# Nanobody variants against Cmr5

The target was the CRISPR type III-B/RAMP module-associated protein Cmr5, from the Terrabacteria group.

Target sequence: MSLVTRAQQDMKKALELVRSLENEDAEVKNIYGGLCHNFPILVRQSGLCQALAFSADKASGEGHRARAHQKLLEHVAAILGAKNALETVQGADAIGYMHHTRRVLSAWVYFKRFAASVLGVHTGGRDAGQ

Starting nanobody, numbered sequentially along the chain: DVQLVESGGGLVQAGGSLRLSCAASGFTSSYLFEYWGRQAPGKGREWVSGIFPDDGSTAYASSVKGRFTISRDNAKNTLYLQMNNLKPEDTALYYCARLVSDGTGLTDYWGQGTQVTVSS

This is the structural model for those sequences.
Amino acid sequence: MSLVTRAQQDMKKALELVRSLENEDAEVKNIYGGLCHNFPILVRQSGLCQALAFSADKASGEGHRARAHQKLLEHVAAILGAKNALETVQGADAIGYMHHTRRVLSAWVYFKRFAASVLGVHTGGRDAGQ
Amino acid sequence: DVQLVESGGGLVQAGGSLRLSCAASGFTSSYLFEYWGRQAPGKGREWVSGIFPDDGSTAYASSVKGRFTISRDNAKNTLYLQMNNLKPEDTALYYCARLVSDGTGLTDYWGQGTQVTVSS
Repeated sequence: MSLVTRAQQDMKKALELVRSLENEDAEVKNIYGGLCHNFPILVRQSGLCQALAFSADKASGEGHRARAHQKLLEHVAAILGAKNALETVQGADAIGYMHHTRRVLSAWVYFKRFAASVLGVHTGGRDAGQ
Repeated sequence: DVQLVESGGGLVQAGGSLRLSCAASGFTSSYLFEYWGRQAPGKGREWVSGIFPDDGSTAYASSVKGRFTISRDNAKNTLYLQMNNLKPEDTALYYCARLVSDGTGLTDYWGQGTQVTVSS
């Protein structure tokens, strides 16, 4: 019996989601690439719920930065199999929260890689104006 | 020593076809993803097409979908890109790449590339 690992499924999902941005404005793609780098750092430092809340606040505005945060949140929701990433994480018990965090951190290795290779953008840290 | 060697590039008229090959050698670990990218003069890198070895599923950039077909011959350890209905904007250095997991981490390996020039 051939088993498809969760990591392989998440890698293919990450490629699909990143490719969906190929026709976005160049500035949105650039900001999204920076978010792919910084988001897992914020998750490790401050927790998944706080990282998602930060992006939800930025996504509520207008412009390219808000759109990049909206796409990040949509992509986290897709990885978690949820309609809304922040609400799902806020409603999770301790075990569920840990599983969501592990899933997101594991998947974002692929998002960082595909943002660079598919969108052709820098995924290293961005200036302070993110 | 791991190596990816592209071949099959050249000068071709618009509307023509070429088939690129990428021969892999020296890899002892399984790989997760194998793909073609290209770089045109004065532009950044552009992802073209990829293939997943676990189930053979493929993906294409919108600019080449319907014209290019990625495939591989596992017996020859060779990746192919069939390029049909070529356009001047397809002119680029085409390179292949392999994403490998070796138990300690993920590593991309890259070929040197093969030049494709499409004349109008």

All structures and binding outcomes here were computed, and none was measured.

## Step 1: G105D

G105D, when placed in the starting nanobody, shifted predicted binding favorably. Neither the glycine nor the aspartate at this CDR3 position held a steady contact with the target, so the contacts did not explain the gain. Aspartate adds negative charge and restricts the backbone more than glycine does, and either might have helped. This variant became the template, the design on which further changes were made.

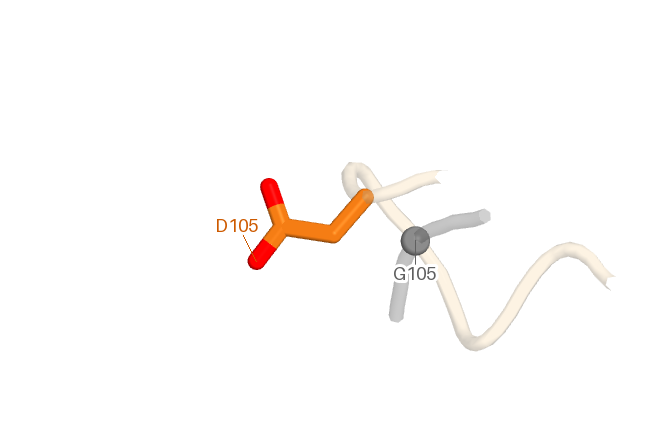
G105D, with the old side chain gray and the new one orange; target residues, blue in close-ups, were too distant to be drawn here. Throughout, dashed lines are the polar contacts of just the one model drawn; the text follows the consensus of the predictions, so the two can differ.

## Step 2: Y31G and S101R

For Y31G with S101R, the prediction was improved binding. In CDR3, S101 had made no lasting contact, whereas the longer arginine hydrogen-bonded to target Y110. Position 31, in CDR1, engaged the target neither before nor after. The nanobody also shifted, and its D54 stopped packing against target Q8. The new bond was a plausible contributor, but neither change was tested alone. Both entered the template.

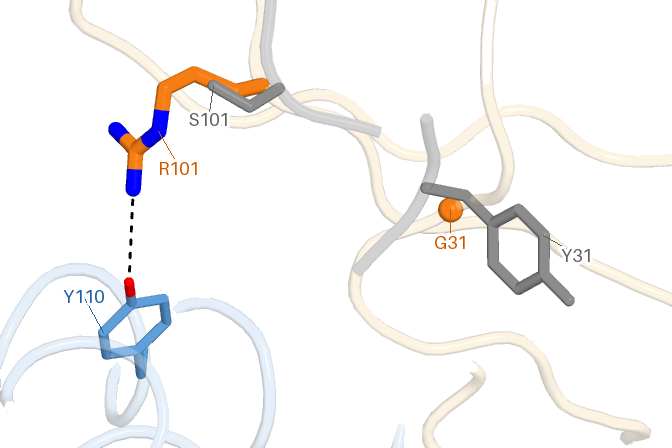
S101R and Y31G, shown with target Y110.

## Step 3: S57D and D108T

The variant with S57D and D108T was predicted to be a far weaker binder than the template. In CDR3, D108 had formed a salt bridge with target R113, and threonine replaced this with a backbone-to-backbone hydrogen bond to target A128. In CDR2, D57 gained a salt bridge with target K12, which serine had only grazed, but binder D54 lost its own bridge to that lysine and the pose moved. The pair thus seemed to give up one charge interaction while merely relocating another. Neither change was kept.

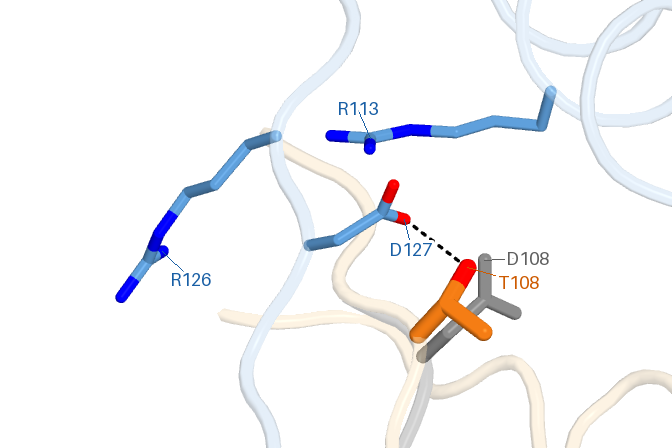
D108T, shown with target R113, R126 and D127.

## Step 4: S57Y

In the S57Y variant, predicted recognition of the target was about the same. Where the small CDR2 serine had hardly reached target K12, tyrosine lay against K12 and E16 and hydrogen-bonded to E16. These added contacts brought no clear benefit, perhaps because taking polar groups out of water offset what they provided. The template kept S57.

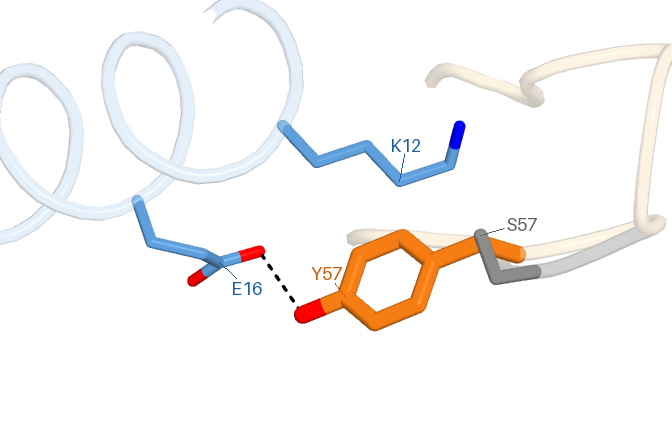
S57Y beside target K12 and E16.

## Step 5: L32I and F33E

L32I and F33E, placed together in the template, shifted predicted binding very unfavorably. In CDR1, L32 had rested on target M11, and F33 on target L15 and F114. The variant could not be placed reliably on the target, so its contacts were unknown. A carboxylate facing this hydrophobic patch was the likelier problem, although the differently branched isoleucine could not be cleared. Both changes were dropped.

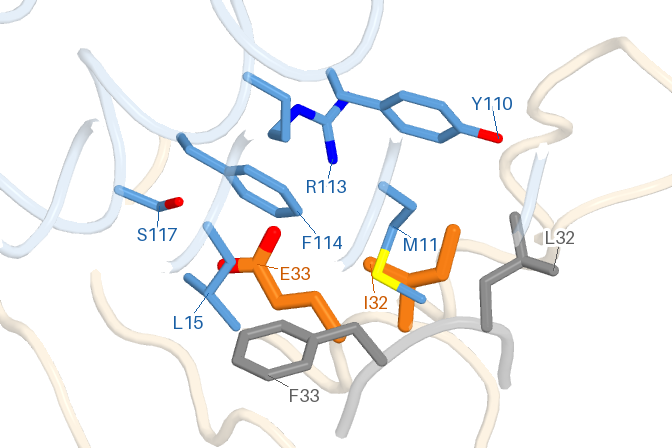
F33E and L32I, with target residues including M11, L15 and F114.

## Step 6: L32Y and D54G

Modelling of L32Y with D54G gave severely impaired binding. Tyrosine still packed against target M11, as leucine had. Glycine, however, lost both the hydrogen bond to target Q8 and the salt bridge to target K12 that D54 had supplied from CDR2. Binder S57 picked up a hydrogen bond to that lysine, evidently too little to compensate. The missing charge, the bulkier residue at 32, or both could have been responsible. The template was unchanged.

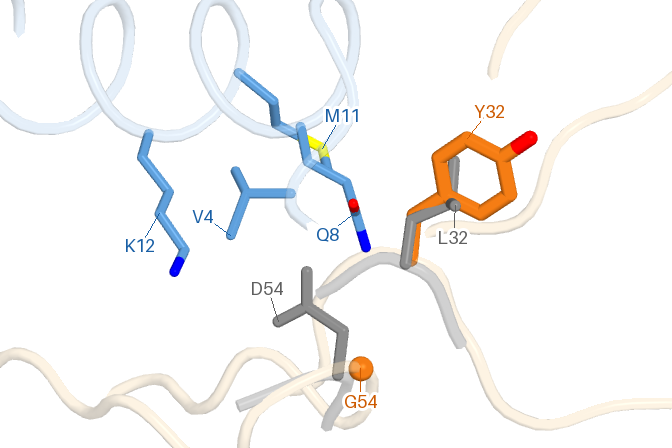
D54G and L32Y, with target V4, Q8, M11 and K12.

## Step 7: F52Y

The F52Y variant was computed to be a much weaker binder than the template. Both rings at this CDR2 position sat against target M11, K12 and L15, but with tyrosine the pose shifted and framework residue S62 lost a hydrogen bond to target E22. Since only a hydroxyl had been added, the result suggested a closely fitted, nonpolar site with little room for it. F52 stayed.

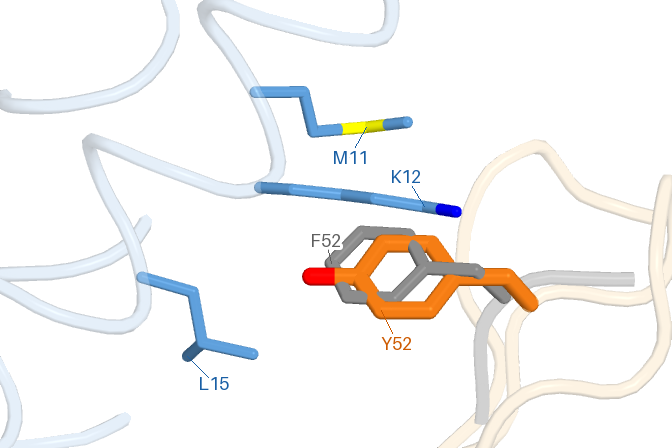
F52Y beside target M11, K12 and L15.

## Step 8: S57Y and L99Y

With S57Y and L99Y, predicted recognition of the target was better. Y57 again lay against target K12 and E16 and hydrogen-bonded to the latter. In CDR3, Y99 kept leucine's packing against target R113 and F114 and added hydrogen bonds to the R113 backbone and to target S117. Binder D105 also gained a salt bridge with target R113.

S57Y alone had made little difference in the same template, so the gain appeared to depend on replacing L99, either by itself or in cooperation with Y57. Which new contacts mattered was not established. Both changes entered the template.

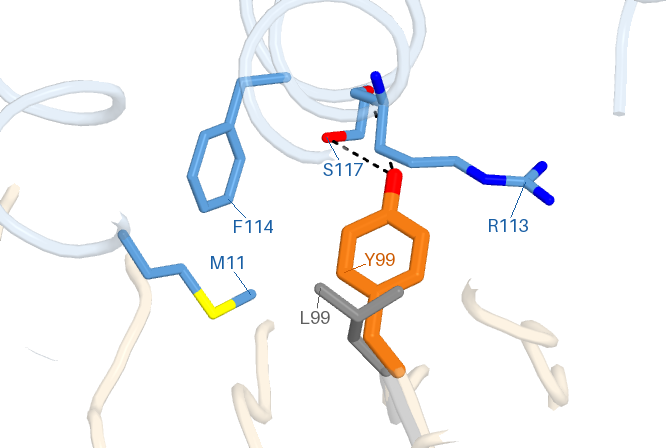
L99Y, with target M11, R113, F114 and S117.

## Step 9: Y57N and Y99N

Y57N and Y99N, when placed in the new template, shifted predicted binding unfavorably. N57 lost target E16 and only brushed K12. N99 still contacted target R113 and hydrogen-bonded to S117, but lost the F114 packing and the bond to the R113 backbone.

Elsewhere, binder F52 reached target F114, binder D108 bonded to target S117, binder R101 lost its bond to target Y110, and binder D105 switched from target R113 to K112. Reduced packing by the short, polar asparagines might have caused the decline, but their effects could not be separated. Neither was kept.

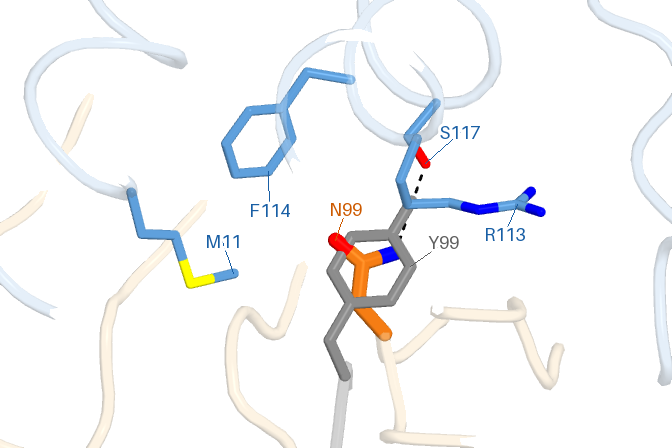
Y99N, with target M11, R113, F114 and S117.

## Step 10: L32F

For L32F, the prediction was impaired binding. Leucine had touched only target M11, while phenylalanine spread across target A7, Q8, M11 and Y110, and binder F33 also reached that methionine. However, binder D54 lost its salt bridge with target K12. The larger ring may have bought its extra packing by disturbing a more useful interaction nearby. The template kept L32.

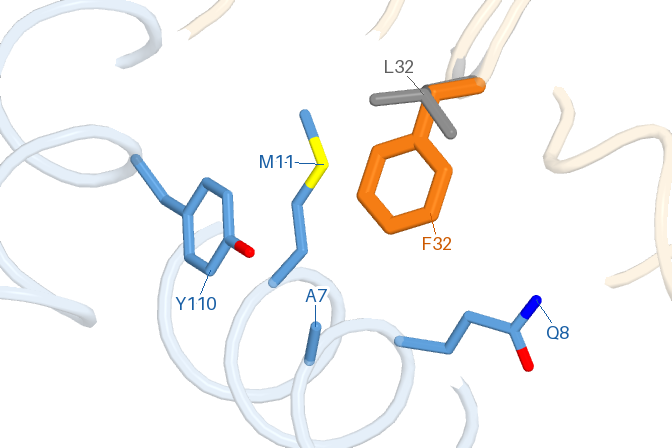
L32F among target A7, Q8, M11 and Y110.

## Step 11: L32N and T104L

The variant with L32N and T104L was about equal to the template in predicted binding. Asparagine, polar but close to leucine in size, still lay against target M11, and binder D54 gained a backbone hydrogen bond with target S2. In CDR3, residue 104 only skimmed target V109 in either form. Size may therefore have mattered more than hydrophobicity at 32, unless the two changes offset each other. Neither was carried forward.

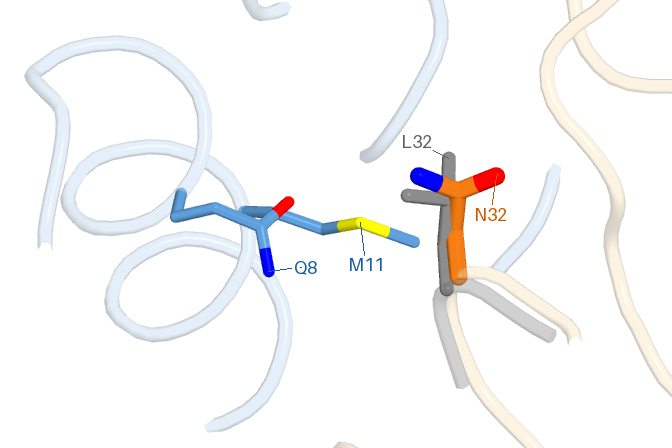
L32N beside target Q8 and M11.

## Step 12: F33Y and F52L

With F33Y and F52L, modelled recognition of the target was far poorer. Y33 kept target F114 but left L15, instead contacting and hydrogen-bonding to target S117. L52 retained phenylalanine's partners, target M11, K12 and L15, with a smaller side chain.

Binder D54 lost its bridge to target K12, and binder Y99 came away from target F114. Binder Y57 gained packing against target L15 but lost its bond to E16. The pair apparently upset the fit around the hydrophobic patch, and both changes were discarded.

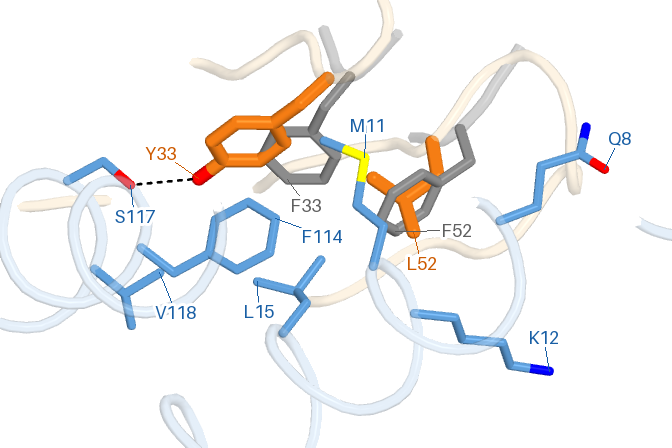
F52L and F33Y, with target residues including M11, L15, F114 and S117.

## Step 13: Y57I and D105F

Putting Y57I and D105F into the template shifted predicted binding sharply for the worse. Isoleucine still touched target K12 but lost the packing and hydrogen bond to E16. Phenylalanine at 105 gave up the salt bridge with target R113 and found no steady partner. Both changes removed polar groups that had faced charged target residues, a likely reason for their joint cost. The template stayed as it was.

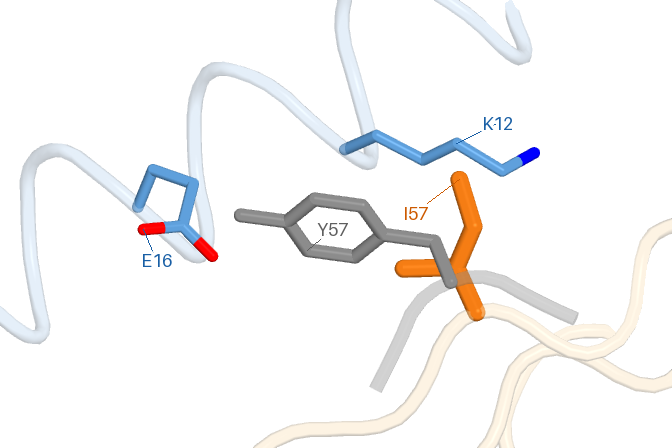
Y57I beside target K12 and E16.

## Step 14: F33N

Modelling of F33N gave impaired binding. Phenylalanine had covered target L15 and F114, whereas asparagine made only glancing contact with target M11 and F114. The pose moved, and binder Y99 lost its packing against target F114 and its hydrogen bonds to the R113 backbone and S117. This single change suggested that F33 both covered nonpolar surface and helped keep CDR3 seated. F33 was retained.

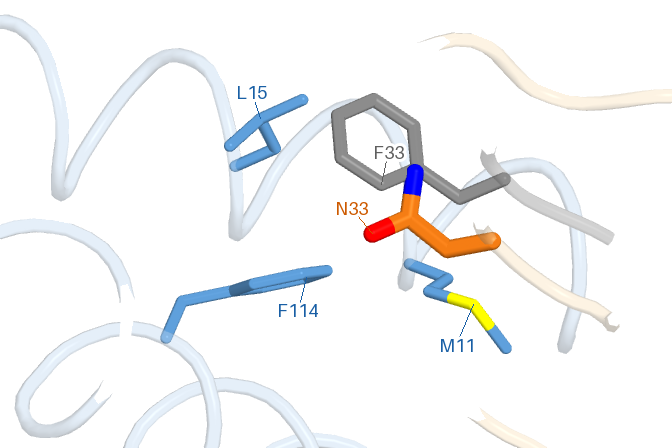
F33N, with target M11, L15 and F114.

## Step 15: F52Y and Y99R

The variant with F52Y and Y99R was predicted to bind far more weakly than the template. No dependable pose emerged to show what became of the contacts from binder F52 to target M11, K12 and L15, or from binder Y99 to target R113, F114 and S117. F52Y had already been very costly alone. An arginine near target R113 might have added repulsion, but its share was unknown. Neither change was adopted.

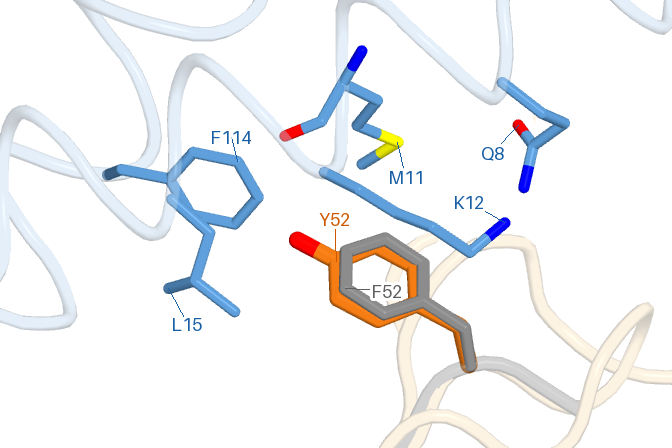
F52Y, with the variant laid onto the template's pose, near target residues including M11, K12 and L15.

## Step 16: Y99L and D105G

With Y99L and D105G, which restored two starting residues, predicted recognition was much poorer. Leucine kept only the packing against target R113, losing F114 and tyrosine's hydrogen bonds, while glycine removed the salt bridge to that arginine. The direction agreed with steps 1 and 8 and suggested a looser hold by CDR3, though the loss could not be assigned to one change. The template kept Y99 and D105.

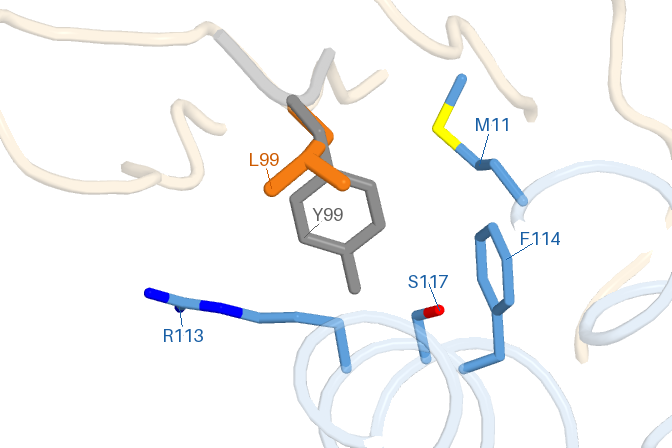
Y99L, with target M11, R113, F114 and S117.

## Step 17: Y99V

Y99V, when placed in the template, left predicted binding about where it was. Valine touched target R113 but had neither tyrosine's hydrogen bonds nor its contact with F114. As in step 9, binder F52 reached target F114, binder D108 bonded to target S117, binder D105 moved from target R113 to K112, and binder R101 lost its bond to target Y110. Other residues seemed able to compensate, so tyrosine's particular contacts were not essential. With no gain, the template kept Y99.

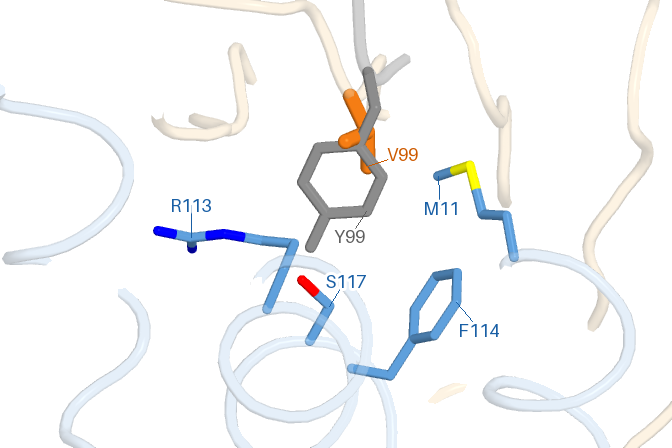
Y99V, with target M11, R113, F114 and S117.

## Step 18: F52R and Y99G

For F52R with Y99G, the prediction was greatly impaired binding. The complex was too uncertain for contacts to be read. Arginine put a positive charge where F52 had met target M11, K12 and L15, and glycine removed the side chain that had faced target R113, F114 and S117. Either could plausibly have disrupted the interface, and neither was kept.

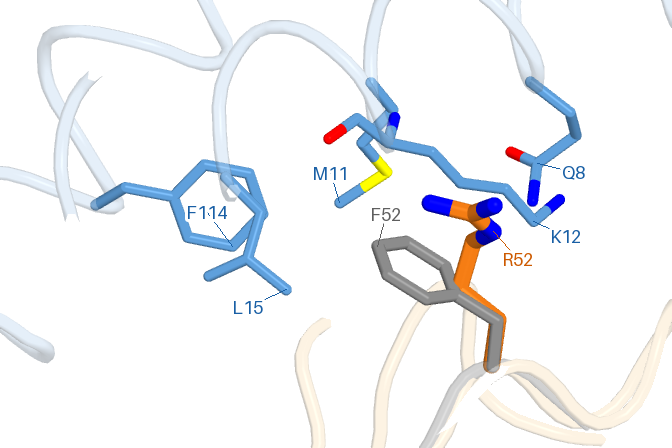
F52R, with the variant laid onto the template's pose, near target residues including M11, K12 and L15.

## The design with Y31G, S57Y, L99Y, S101R and G105D

The best design overall was the template from step 8. Its predicted binding was far better than that of the starting nanobody, and its interface was modelled with confidence.

Final sequence: DVQLVESGGGLVQAGGSLRLSCAASGFTSSGLFEYWGRQAPGKGREWVSGIFPDDGYTAYASSVKGRFTISRDNAKNTLYLQMNNLKPEDTALYYCARYVRDGTDLTDYWGQGTQVTVSS

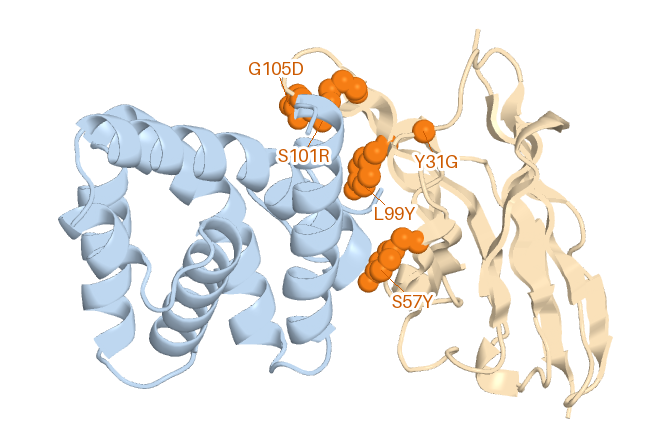
The whole final complex, with the target pale blue, the binder pale orange and the side chains that differ from the start as orange spheres.

## What the predictions favored

The predictions favored phenylalanines at binder positions 33 and 52, covering the helical patch formed by target M11, L15 and F114. F52Y and F33N each hurt alone, and every paired change involving either position did much worse. Beside them, position 32 suited a medium-sized residue such as leucine better than an aromatic ring.

Around that patch, they favored acidic binder residues facing basic ones: D54 and D55 at target K12, and D105 and D108 near target R113. Of these, only position 105 was changed alone. Every variant that lost the salt bridge from binder D54 fared worse, although other things changed each time.

Tyrosines at binder positions 57 and 99 were favored as a pair, with valine about as good at 99. Binder R101, facing target Y110, was favored together with G31. Framework residues W47, Y60 and S62 met target R19, E22 and V118 between them, but were never varied.

For predicted binding, the things to avoid were polar or charged groups at binder positions 33 and 52, extra bulk at 32, and removal of the interface aspartates. Added contacts did not by themselves signal a better design, particularly when an existing salt bridge was lost.